# Side-chain recognition between a minibinder and a cyclic nucleotide-binding domain-containing protein

The target was a cyclic nucleotide-binding domain-containing protein, and the chain used may represent only one domain of it.

Target sequence: MADSISLADKLATFGDYWSPRTITTFNDCDVMVVKVKGEFTWHKHDDTDDFFLVLKGHLDIEMRDRTVTLGPGELYVVPKGVEHRPVAREEVHLMLIEPTGTPNTGDTATAAARKLA

Starting sequence of the 88-residue helical minibinder: GEENYDPEEMDENLAQFVGMYRAYRRKGDERQARIAAEGVIGANVEAYAKAVKQAPKEEQEKHAEFLRRLLPAELEPYFVTFLRLLAQ

In silico complex, binder last:
Amino acid sequence: MADSISLADKLATFGDYWSPRTITTFNDCDVMVVKVKGEFTWHKHDDTDDFFLVLKGHLDIEMRDRTVTLGPGELYVVPKGVEHRPVAREEVHLMLIEPTGTPNTGDTATAAARKLA
Amino acid sequence: GEENYDPEEMDENLAQFVGMYRAYRRKGDERQARIAAEGVIGANVEAYAKAVKQAPKEEQEKHAEFLRRLLPAELEPYFVTFLRLLAQ
């Protein structure tokens, strides 16, 4: 096994959407990769910022008052408490960073379980 | 690249997204439920069909039965879409 992590190799191990995989940890945070396509539900995280880095494709991050568009190599951090909705009109590959245990919807009643890659 | 299909993982992910849909329905949040169905479940049914198509026919039938049993009645059009994609 190589000591470095290939994001492309990790992304090649799954084909579903909106289901992040933790590829490593950094302090108390998960570093994850995910494929997305379509639209996600409106959500916010009251206690954590939401980090998005685009690896492939273009992602719109819709907020109630504006939209931020990210292409490959671009990142944006949605501040805690700001409601947002990611929208992908094509398959988009992302790296995410968040504190371990953060629910993807901001609400444990609707959140997906943590997955490793 | 190479397909790295894990049928148990994809089954689990679909079940979680149907759970998310149902949670929004229980809250009476019809807009978020619609987004979960169209934007999340719909996209994943397409990805699931693509992965299942590569499996032997017996396995394909098992996954089709899983999806049929998983989806609530009002989401049956996504099962029809799955069958159509599988037949292509």

The site was formed mostly by target loops: one running from Asp16 to Ser19, another from Glu39 to Trp42, and a stretch near the C-terminus from Thr105 to Lys115. The binder lay against them with its first and second helices.

All structures and outcomes described here were computed, and none came from measurement. A script chose the swaps, and each design was built on and compared with the current lead, the best design up to that point.

## The middle of the first helix

The opening design changed binder methionine 20 to histidine. The methionine had rested against target Phe40, Thr105 and Thr110, where neighboring loops met. The swap was predicted to be severely damaging, and the starting design remained the current lead. The variant could not be placed reliably on the target, so its contacts were unknown. A rigid imidazole ring may have fitted poorly in a space that accepted a flexible, unbranched chain.

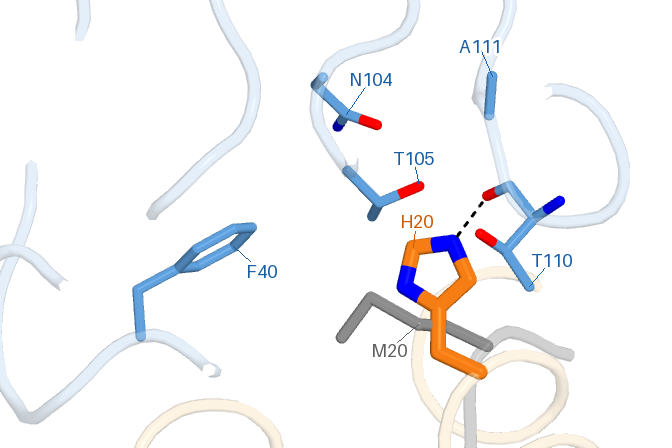
Binder methionine 20 (gray) to histidine (orange), with target residues in blue, including Phe40, Thr105 and Thr110. Dashes in these pictures mark polar contacts in a single prediction; the text follows the consensus of the predictions, so the two can differ.

One helical turn away, binder phenylalanine 17 was changed to histidine. The phenyl ring had lain against target Trp18 and Ser19. This design was predicted to bind better and became the current lead. His17 still leaned on the tryptophan, but it also hydrogen-bonded to target Ser19 and the backbone of target Tyr17. Histidine probably suited this loop because it kept a flat aromatic face while offering ring nitrogens to polar groups that phenylalanine could not satisfy.

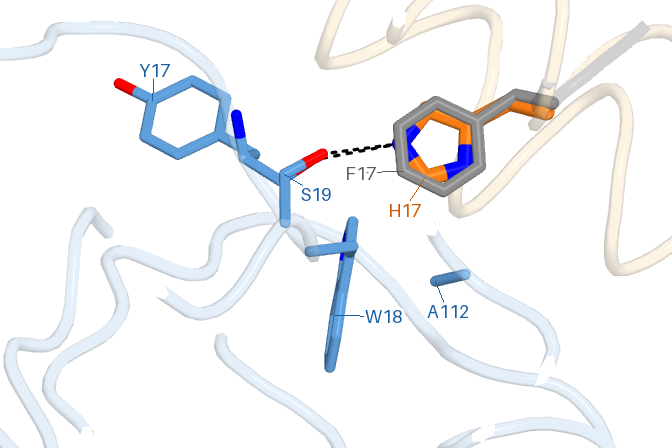
Binder phenylalanine 17 to histidine, beside target Tyr17, Trp18 and Ser19.

## The second helix and its surroundings

The next design combined binder histidine 17 to isoleucine with glycine 39 to threonine. The histidine had engaged target Tyr17, Trp18 and Ser19, while the glycine, in the second helix, had shared a backbone hydrogen bond with target Glu39. Predicted affinity fell sharply, and neither swap was kept. No trustworthy model of the complex emerged. Isoleucine could not supply histidine's side-chain hydrogen bonds, and threonine may have crowded a close approach between backbones, but the effects could not be separated.

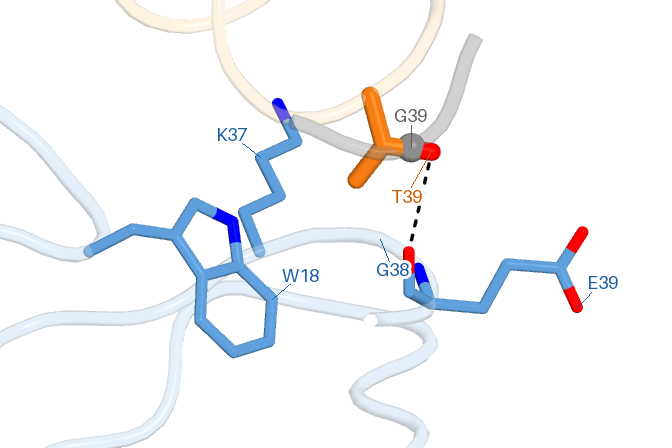
Binder glycine 39 to threonine, with target Trp18, Gly38 and Glu39.

Binder glycine 1 to threonine was then paired with glutamine 32 to leucine. The terminal glycine had no lasting contact, whereas the glutamine had touched target Thr41 and Trp42 and hydrogen-bonded to the tryptophan's backbone. The design was predicted to bind far worse and was set aside. Its position on the target was uncertain. Loss of the glutamine amide seemed the likelier cause, since leucine had no polar group to offer the target backbone, although this pairing did not isolate it.

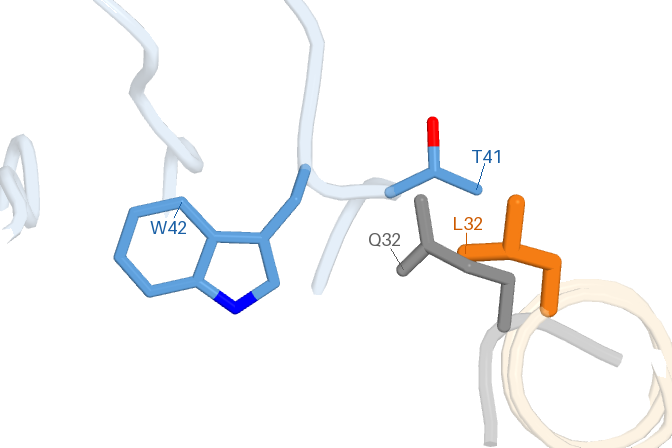
Binder glutamine 32 to leucine, next to target Thr41 and Trp42.

Farther along the second helix, binder alanine 47, which sat against target Tyr17, was changed to glutamate. The swap was predicted to be damaging, so alanine stayed. Glu47 still met the tyrosine, and binder Ile35 gained contact with target Glu39, leaving no obvious explanation in the contacts. One possibility was the cost of partly shielding a carboxylate from water beside an aromatic ring.

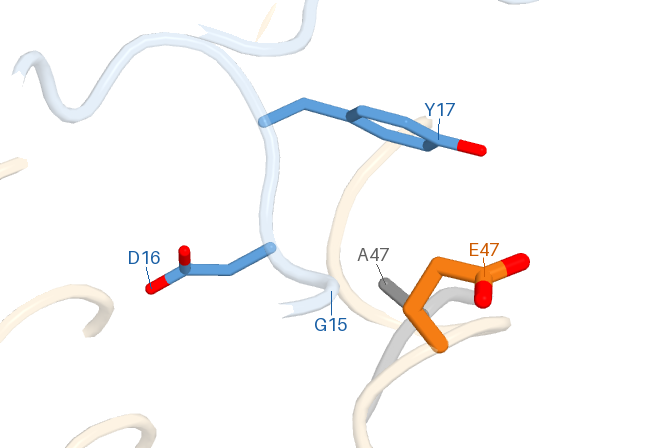
Binder alanine 47 to glutamate, near target Gly15, Asp16 and Tyr17.

Another design changed binder asparagine 4 to glycine, in the N-terminal loop, and arginine 31 to histidine, in the second helix. Neither original residue had touched the target consistently. The pair was predicted to be tolerated, with no clear gain, and the current lead stood. Binder Gly4 grazed target Thr13, binder His31 brushed target Trp42, and binder Ile35 again reached target Glu39. These additions were apparently too slight to matter, unless opposing effects cancelled.

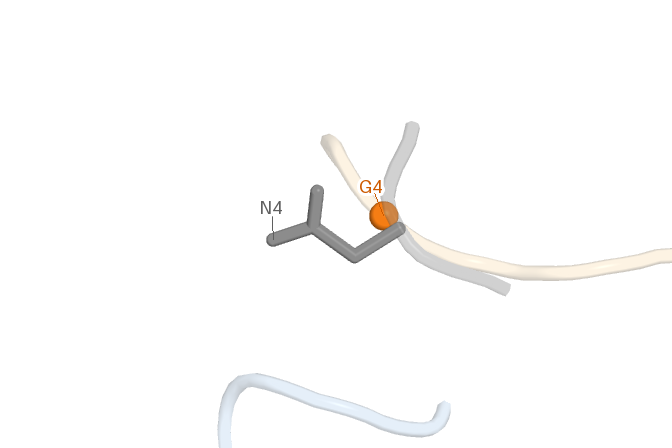
Binder asparagine 4 to glycine, with no target residue near enough to be drawn.

Binder glutamine 32 was next changed to asparagine. The glutamine had lain along target Thr41 and Trp42, bonding to the backbone of the latter. Predicted affinity rose, and this design became the current lead. Asn32 preserved the same interactions, while binder Arg31 settled against target Trp42 and binder Ile35 against target Glu39. With one methylene fewer, the amide may have drawn the helix closer or given up less freedom on binding. The Ile35 contact was unlikely to be the whole explanation, having also appeared in designs that brought no gain.

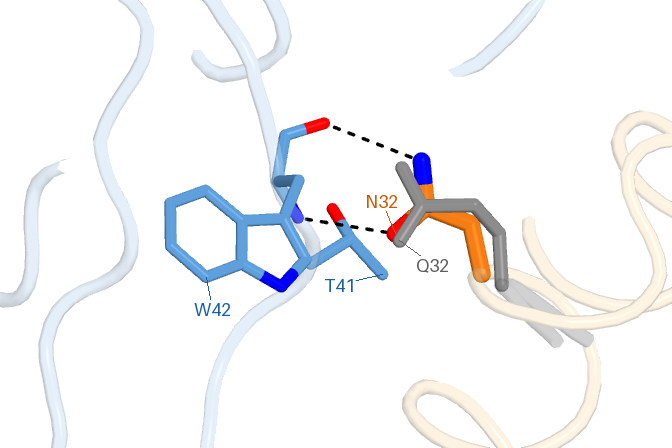
Binder glutamine 32 to asparagine, alongside target Thr41 and Trp42.

Binder alanine 43 to proline came together with valine 80 to arginine. The alanine had only skimmed target Tyr17 and Lys37, and the valine, in the fourth helix, had no regular partner on the target. The combination was predicted to be advantageous, and both swaps joined His17 and Asn32 in the current lead.

Binder Pro43 made fuller contact with target Tyr17 and Lys37, although a salt bridge from binder Glu46 to that lysine disappeared. Binder Arg80 formed no persistent contact. Proline often strains a helix, but here its ring plausibly supplied nonpolar surface to the tyrosine and the lysine's hydrocarbon stem. An indirect contribution from the arginine could not be excluded.

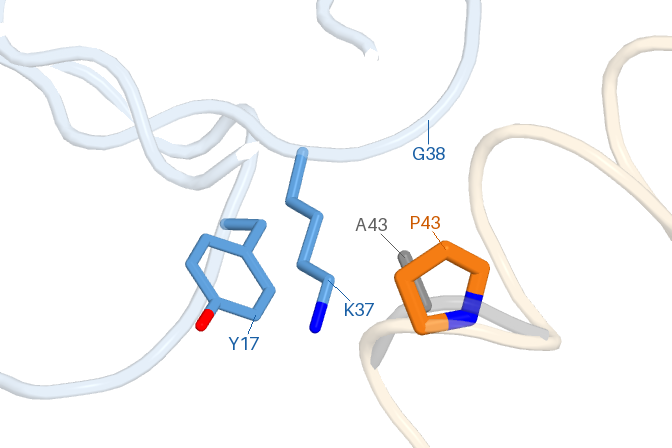
Binder alanine 43 to proline, with target Tyr17, Lys37 and Gly38.

## Around target Glu39 and Phe40

Binder isoleucine 35, which spanned target Glu39, Phe40 and Thr41, was changed to glutamate. The design was predicted to bind worse and was not carried forward. Glu35 kept the threonine contact and formed a salt bridge with target Arg85, but it left the phenylalanine and brought its negative charge close to target Glu39. Repulsion and lost nonpolar contact probably outweighed the new ion pair.

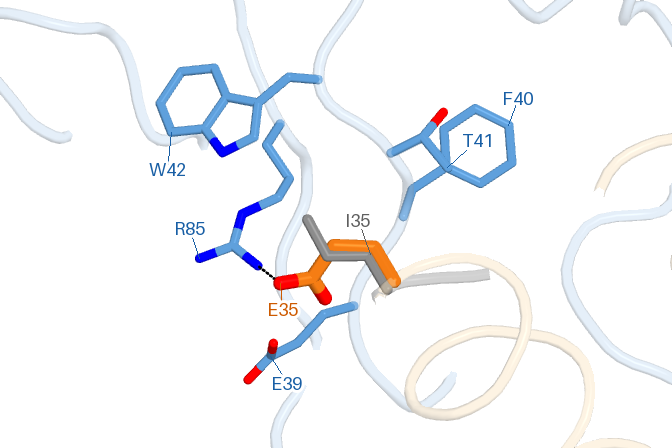
Binder isoleucine 35 to glutamate, among target Glu39, Phe40, Thr41 and Arg85.

In the first helix, binder methionine 20 was changed to glutamine. In the current lead, the methionine touched target Phe40 and Thr105. Predicted affinity was essentially unchanged, and methionine was retained. Gln20 made only glancing contact with target Asn104 and Thr110, and packing was lost between binder Asn13 and target Asp16 and between binder Arg31 and target Trp42. The contacts did not explain this tolerance, but the result suggested that histidine's difficulty here had been shape more than polarity.

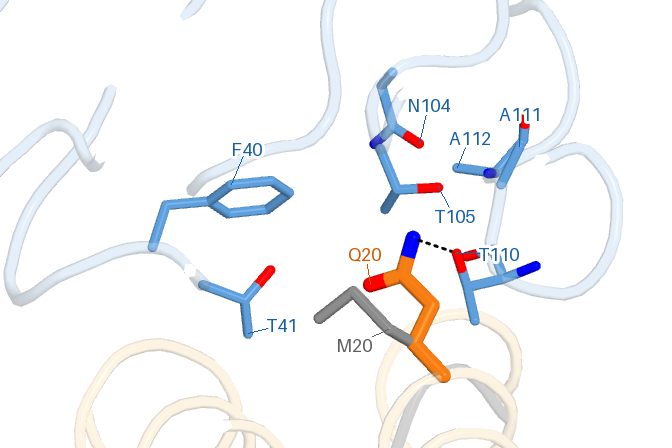
Binder methionine 20 to glutamine, near target Phe40, Asn104, Thr105 and Thr110.

Binder glycine 39 was then changed to serine. The glycine's backbone had hydrogen-bonded to target Trp18 and to the backbone of target Glu39. Predicted affinity fell steeply, and glycine stayed. Ser39 pressed against the glutamate with neither bond intact, and binder Pro43 lost touch with target Lys37. Even a small side chain seemed to wedge the chains apart where their backbones had met.

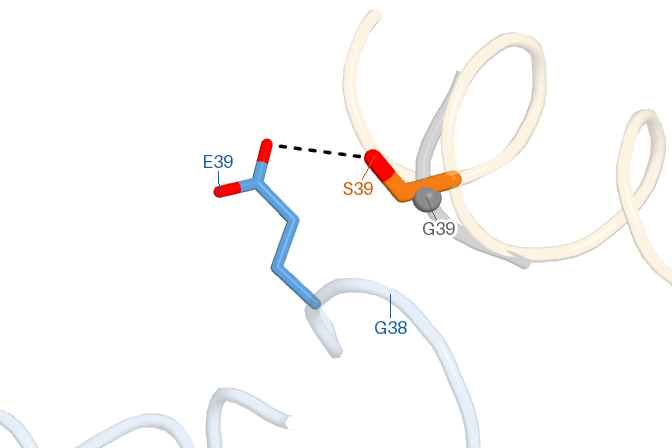
Binder glycine 39 to serine, opposite target Gly38 and Glu39.

A further design joined binder histidine 17 to isoleucine with glycine 39 to tyrosine. The histidine had bonded to target Tyr17 and Ser19, the glycine to target Glu39, and both had contacted target Trp18. The pair was predicted to be highly damaging and was discarded.

Ile17 had no stable hold on the target. Binder Tyr39 lay over target Gly38 and Glu39, keeping the backbone bond to the glutamate but not the bond to the tryptophan. Elsewhere, binder Glu9, Asn13 and Ile35 lost their respective links to target Arg21, Lys115 and Phe40, while binder Glu12 reached target Lys115 and binder Asn13 bonded to the backbone of target Tyr17. Such scattered changes suggested that the binder had shifted, and either swap could have contributed.

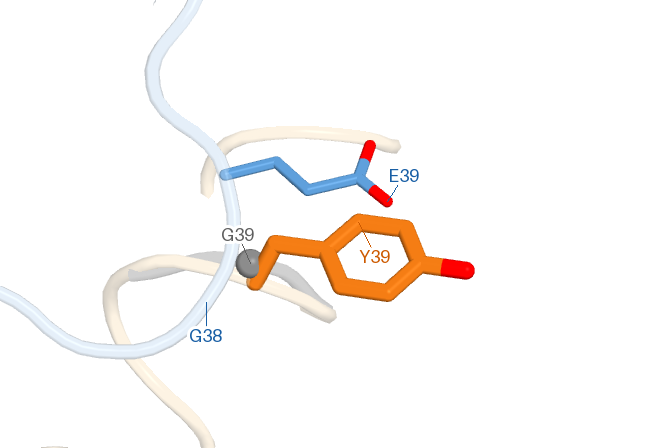
Binder glycine 39 to tyrosine, beside target Gly38 and Glu39.

## The target's C-terminal stretch

Binder glutamine 16, in the first helix, was changed to arginine. It had rested on target Ala113 and hydrogen-bonded to that residue's backbone. The design was predicted to bind about as well as the current lead, which it did not replace. Arg16 extended across target Ala112, Ala113 and Lys115, giving up the hydrogen bond and approaching the lysine's positive charge. Binder Asn13 exchanged its bonds to target Asp16 and Lys115 for bonding to the backbone of target Tyr17, and binder Glu9 lost its salt bridge to target Arg21. Broader packing may have roughly offset these polar losses.

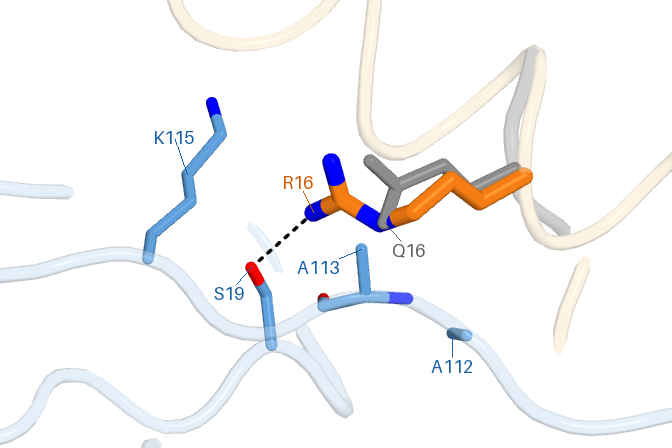
Binder glutamine 16 to arginine, with target Ala112, Ala113 and Lys115.

## The target loop from Lys37 to Trp42

Binder asparagine 32 was changed to threonine. The asparagine had contacted target Thr41 and Trp42 and hydrogen-bonded to the tryptophan's backbone. Predicted affinity fell, and the swap was dropped. Thr32 touched only target Thr41. Binder Arg31 also left the tryptophan, and hydrogen bonds vanished between binder Tyr24 and target Thr41 and between binder Asn13 and target Lys115. Polarity alone seemed insufficient, as the short, branched threonine probably could not place its hydroxyl where the amide had been.

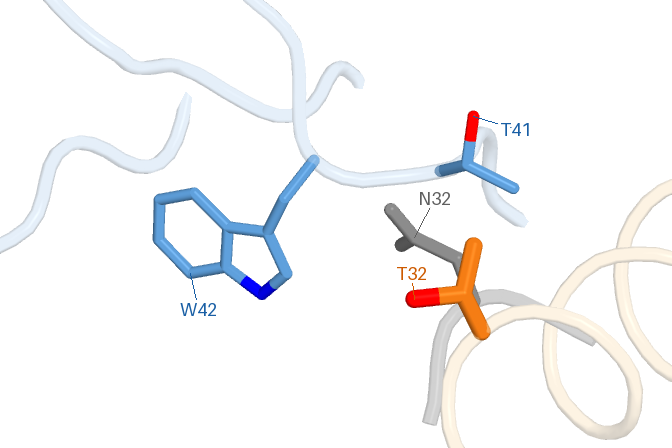
Binder asparagine 32 to threonine, near target Thr41 and Trp42.

At the same position, binder asparagine 32 to leucine replaced the amide beside target Thr41 and Trp42 with a hydrocarbon of similar shape. This design was predicted to bind much worse, leaving the current lead in place. Leu32 touched the tryptophan but neither bonded to its backbone nor met the threonine. Binder Arg31 and Ile35 parted from target Trp42 and Glu39, respectively, and binder Tyr5 lost a hydrogen bond to target Lys35. Leucine may have covered a polar backbone group without satisfying it, consistent with the earlier design that carried Leu32.

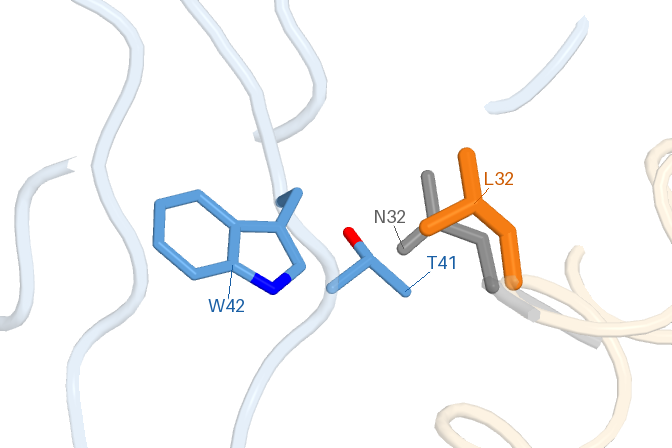
Binder asparagine 32 to leucine, with target Thr41 and Trp42.

Binder proline 43, nestled against target Tyr17 and Lys37, was changed to aspartate. The swap was predicted to be damaging, and proline was kept. Asp43 touched the same residues but formed no salt bridge with the lysine. Binder Gly39 lost its backbone bond to target Trp18, and binder Ala23 separated from target Thr110. Despite the nearby positive charge, this spot appeared to prefer a compact nonpolar surface.

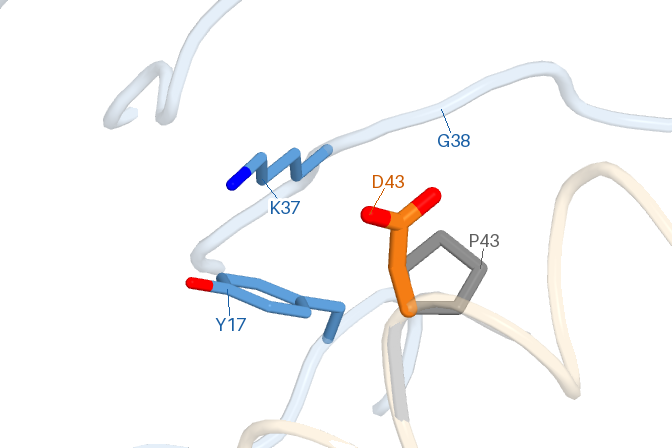
Binder proline 43 to aspartate, next to target Tyr17, Lys37 and Gly38.

Binder isoleucine 35 was changed to lysine, at the position that covered target Glu39, Phe40 and Thr41. The design was predicted to bind worse, so isoleucine remained. The new lysine kept the threonine contact and formed a salt bridge with target Glu39, but it lost the phenylalanine and came near the like charge of target Arg85. This mirrored the glutamate swap. With opposite target charges flanking the position, either sign probably met repulsion as well as attraction while sacrificing hydrophobic contact.

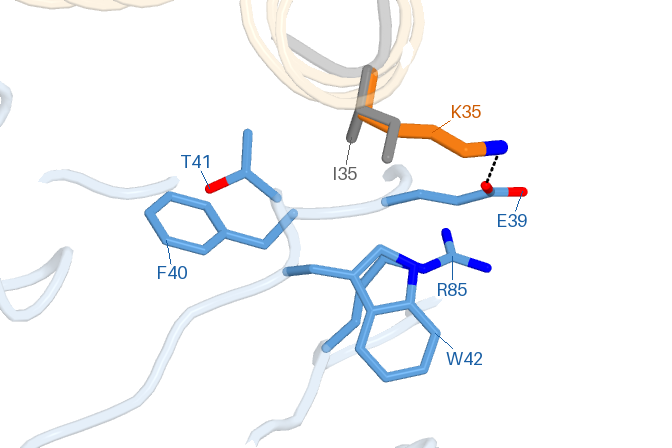
Binder isoleucine 35 to lysine, among target Glu39, Phe40, Thr41 and Arg85.

## The binder's N-terminal loop

Binder glutamate 3, which had only brushed target Ala12, was changed to aspartate. The swap was predicted to be neutral and was not adopted. Asp3 made no sustained contact with the target. Shortening a peripheral side chain while keeping its charge presumably disturbed little.

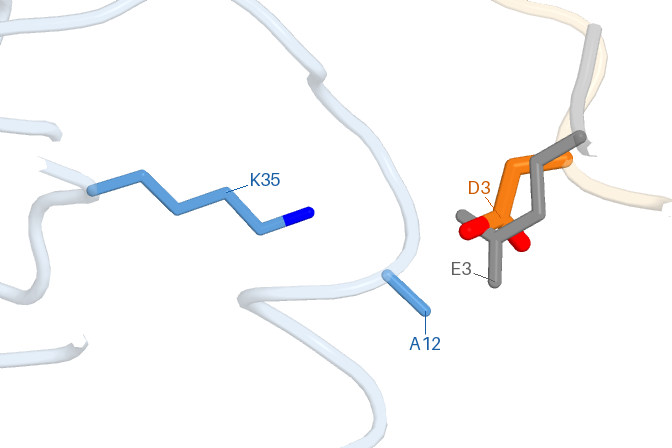
Binder glutamate 3 to aspartate, with target Ala12 and Lys35.

## The interface as a whole

The best design overall carried phenylalanine 17 to histidine, glutamine 32 to asparagine, alanine 43 to proline and valine 80 to arginine. It was predicted to bind far better than the starting design, and its interface was modelled with confidence.

Final sequence: GEENYDPEEMDENLAQHVGMYRAYRRKGDERNARIAAEGVIGPNVEAYAKAVKQAPKEEQEKHAEFLRRLLPAELEPYFRTFLRLLAQ

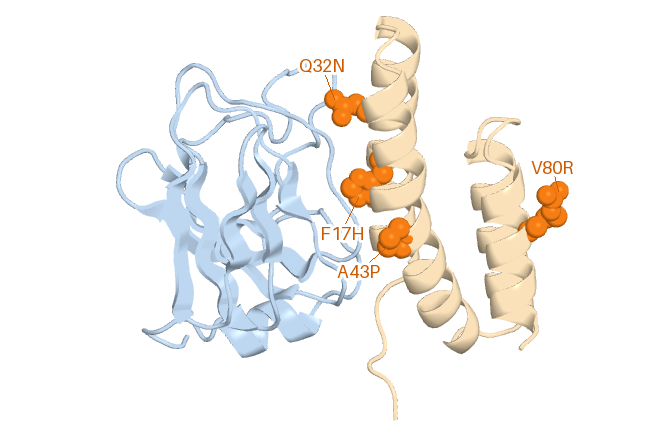
The whole final complex, with the target in pale blue, the binder in pale orange and the side chains that differed from the start as orange spheres.

The predictions favored a binder that hydrogen-bonded to the backbones of the target's loops while covering their aromatic side chains. Binder positions 17, 32 and 39 carried this pattern most clearly. Histidine was preferred at 17, as a polar ring against target Trp18 and Ser19. Position 32 called for an amide that reached the backbone of target Trp42, preferably asparagine. At 39, glycine allowed close approach to target Trp18 and Glu39.

Around these, the predictions favored nonpolar binder residues: Ile35 over target Phe40, and Pro43 and Ala47 against target Tyr17, although proline's advantage over alanine was seen only together with binder Arg80. Binder position 20 accepted flexible methionine or glutamine, position 16 accepted glutamine or arginine, and the swaps at 3 and 4 made little apparent difference. Binder Tyr5, Glu9, Asn13, Tyr24, Lys27 and Asn44 supplied further polar contacts but were never varied.

The choices to avoid, by prediction, were a side chain at binder position 39, histidine at 20, leucine or threonine at 32, either charge at 35, and a carboxylate at 43 or 47.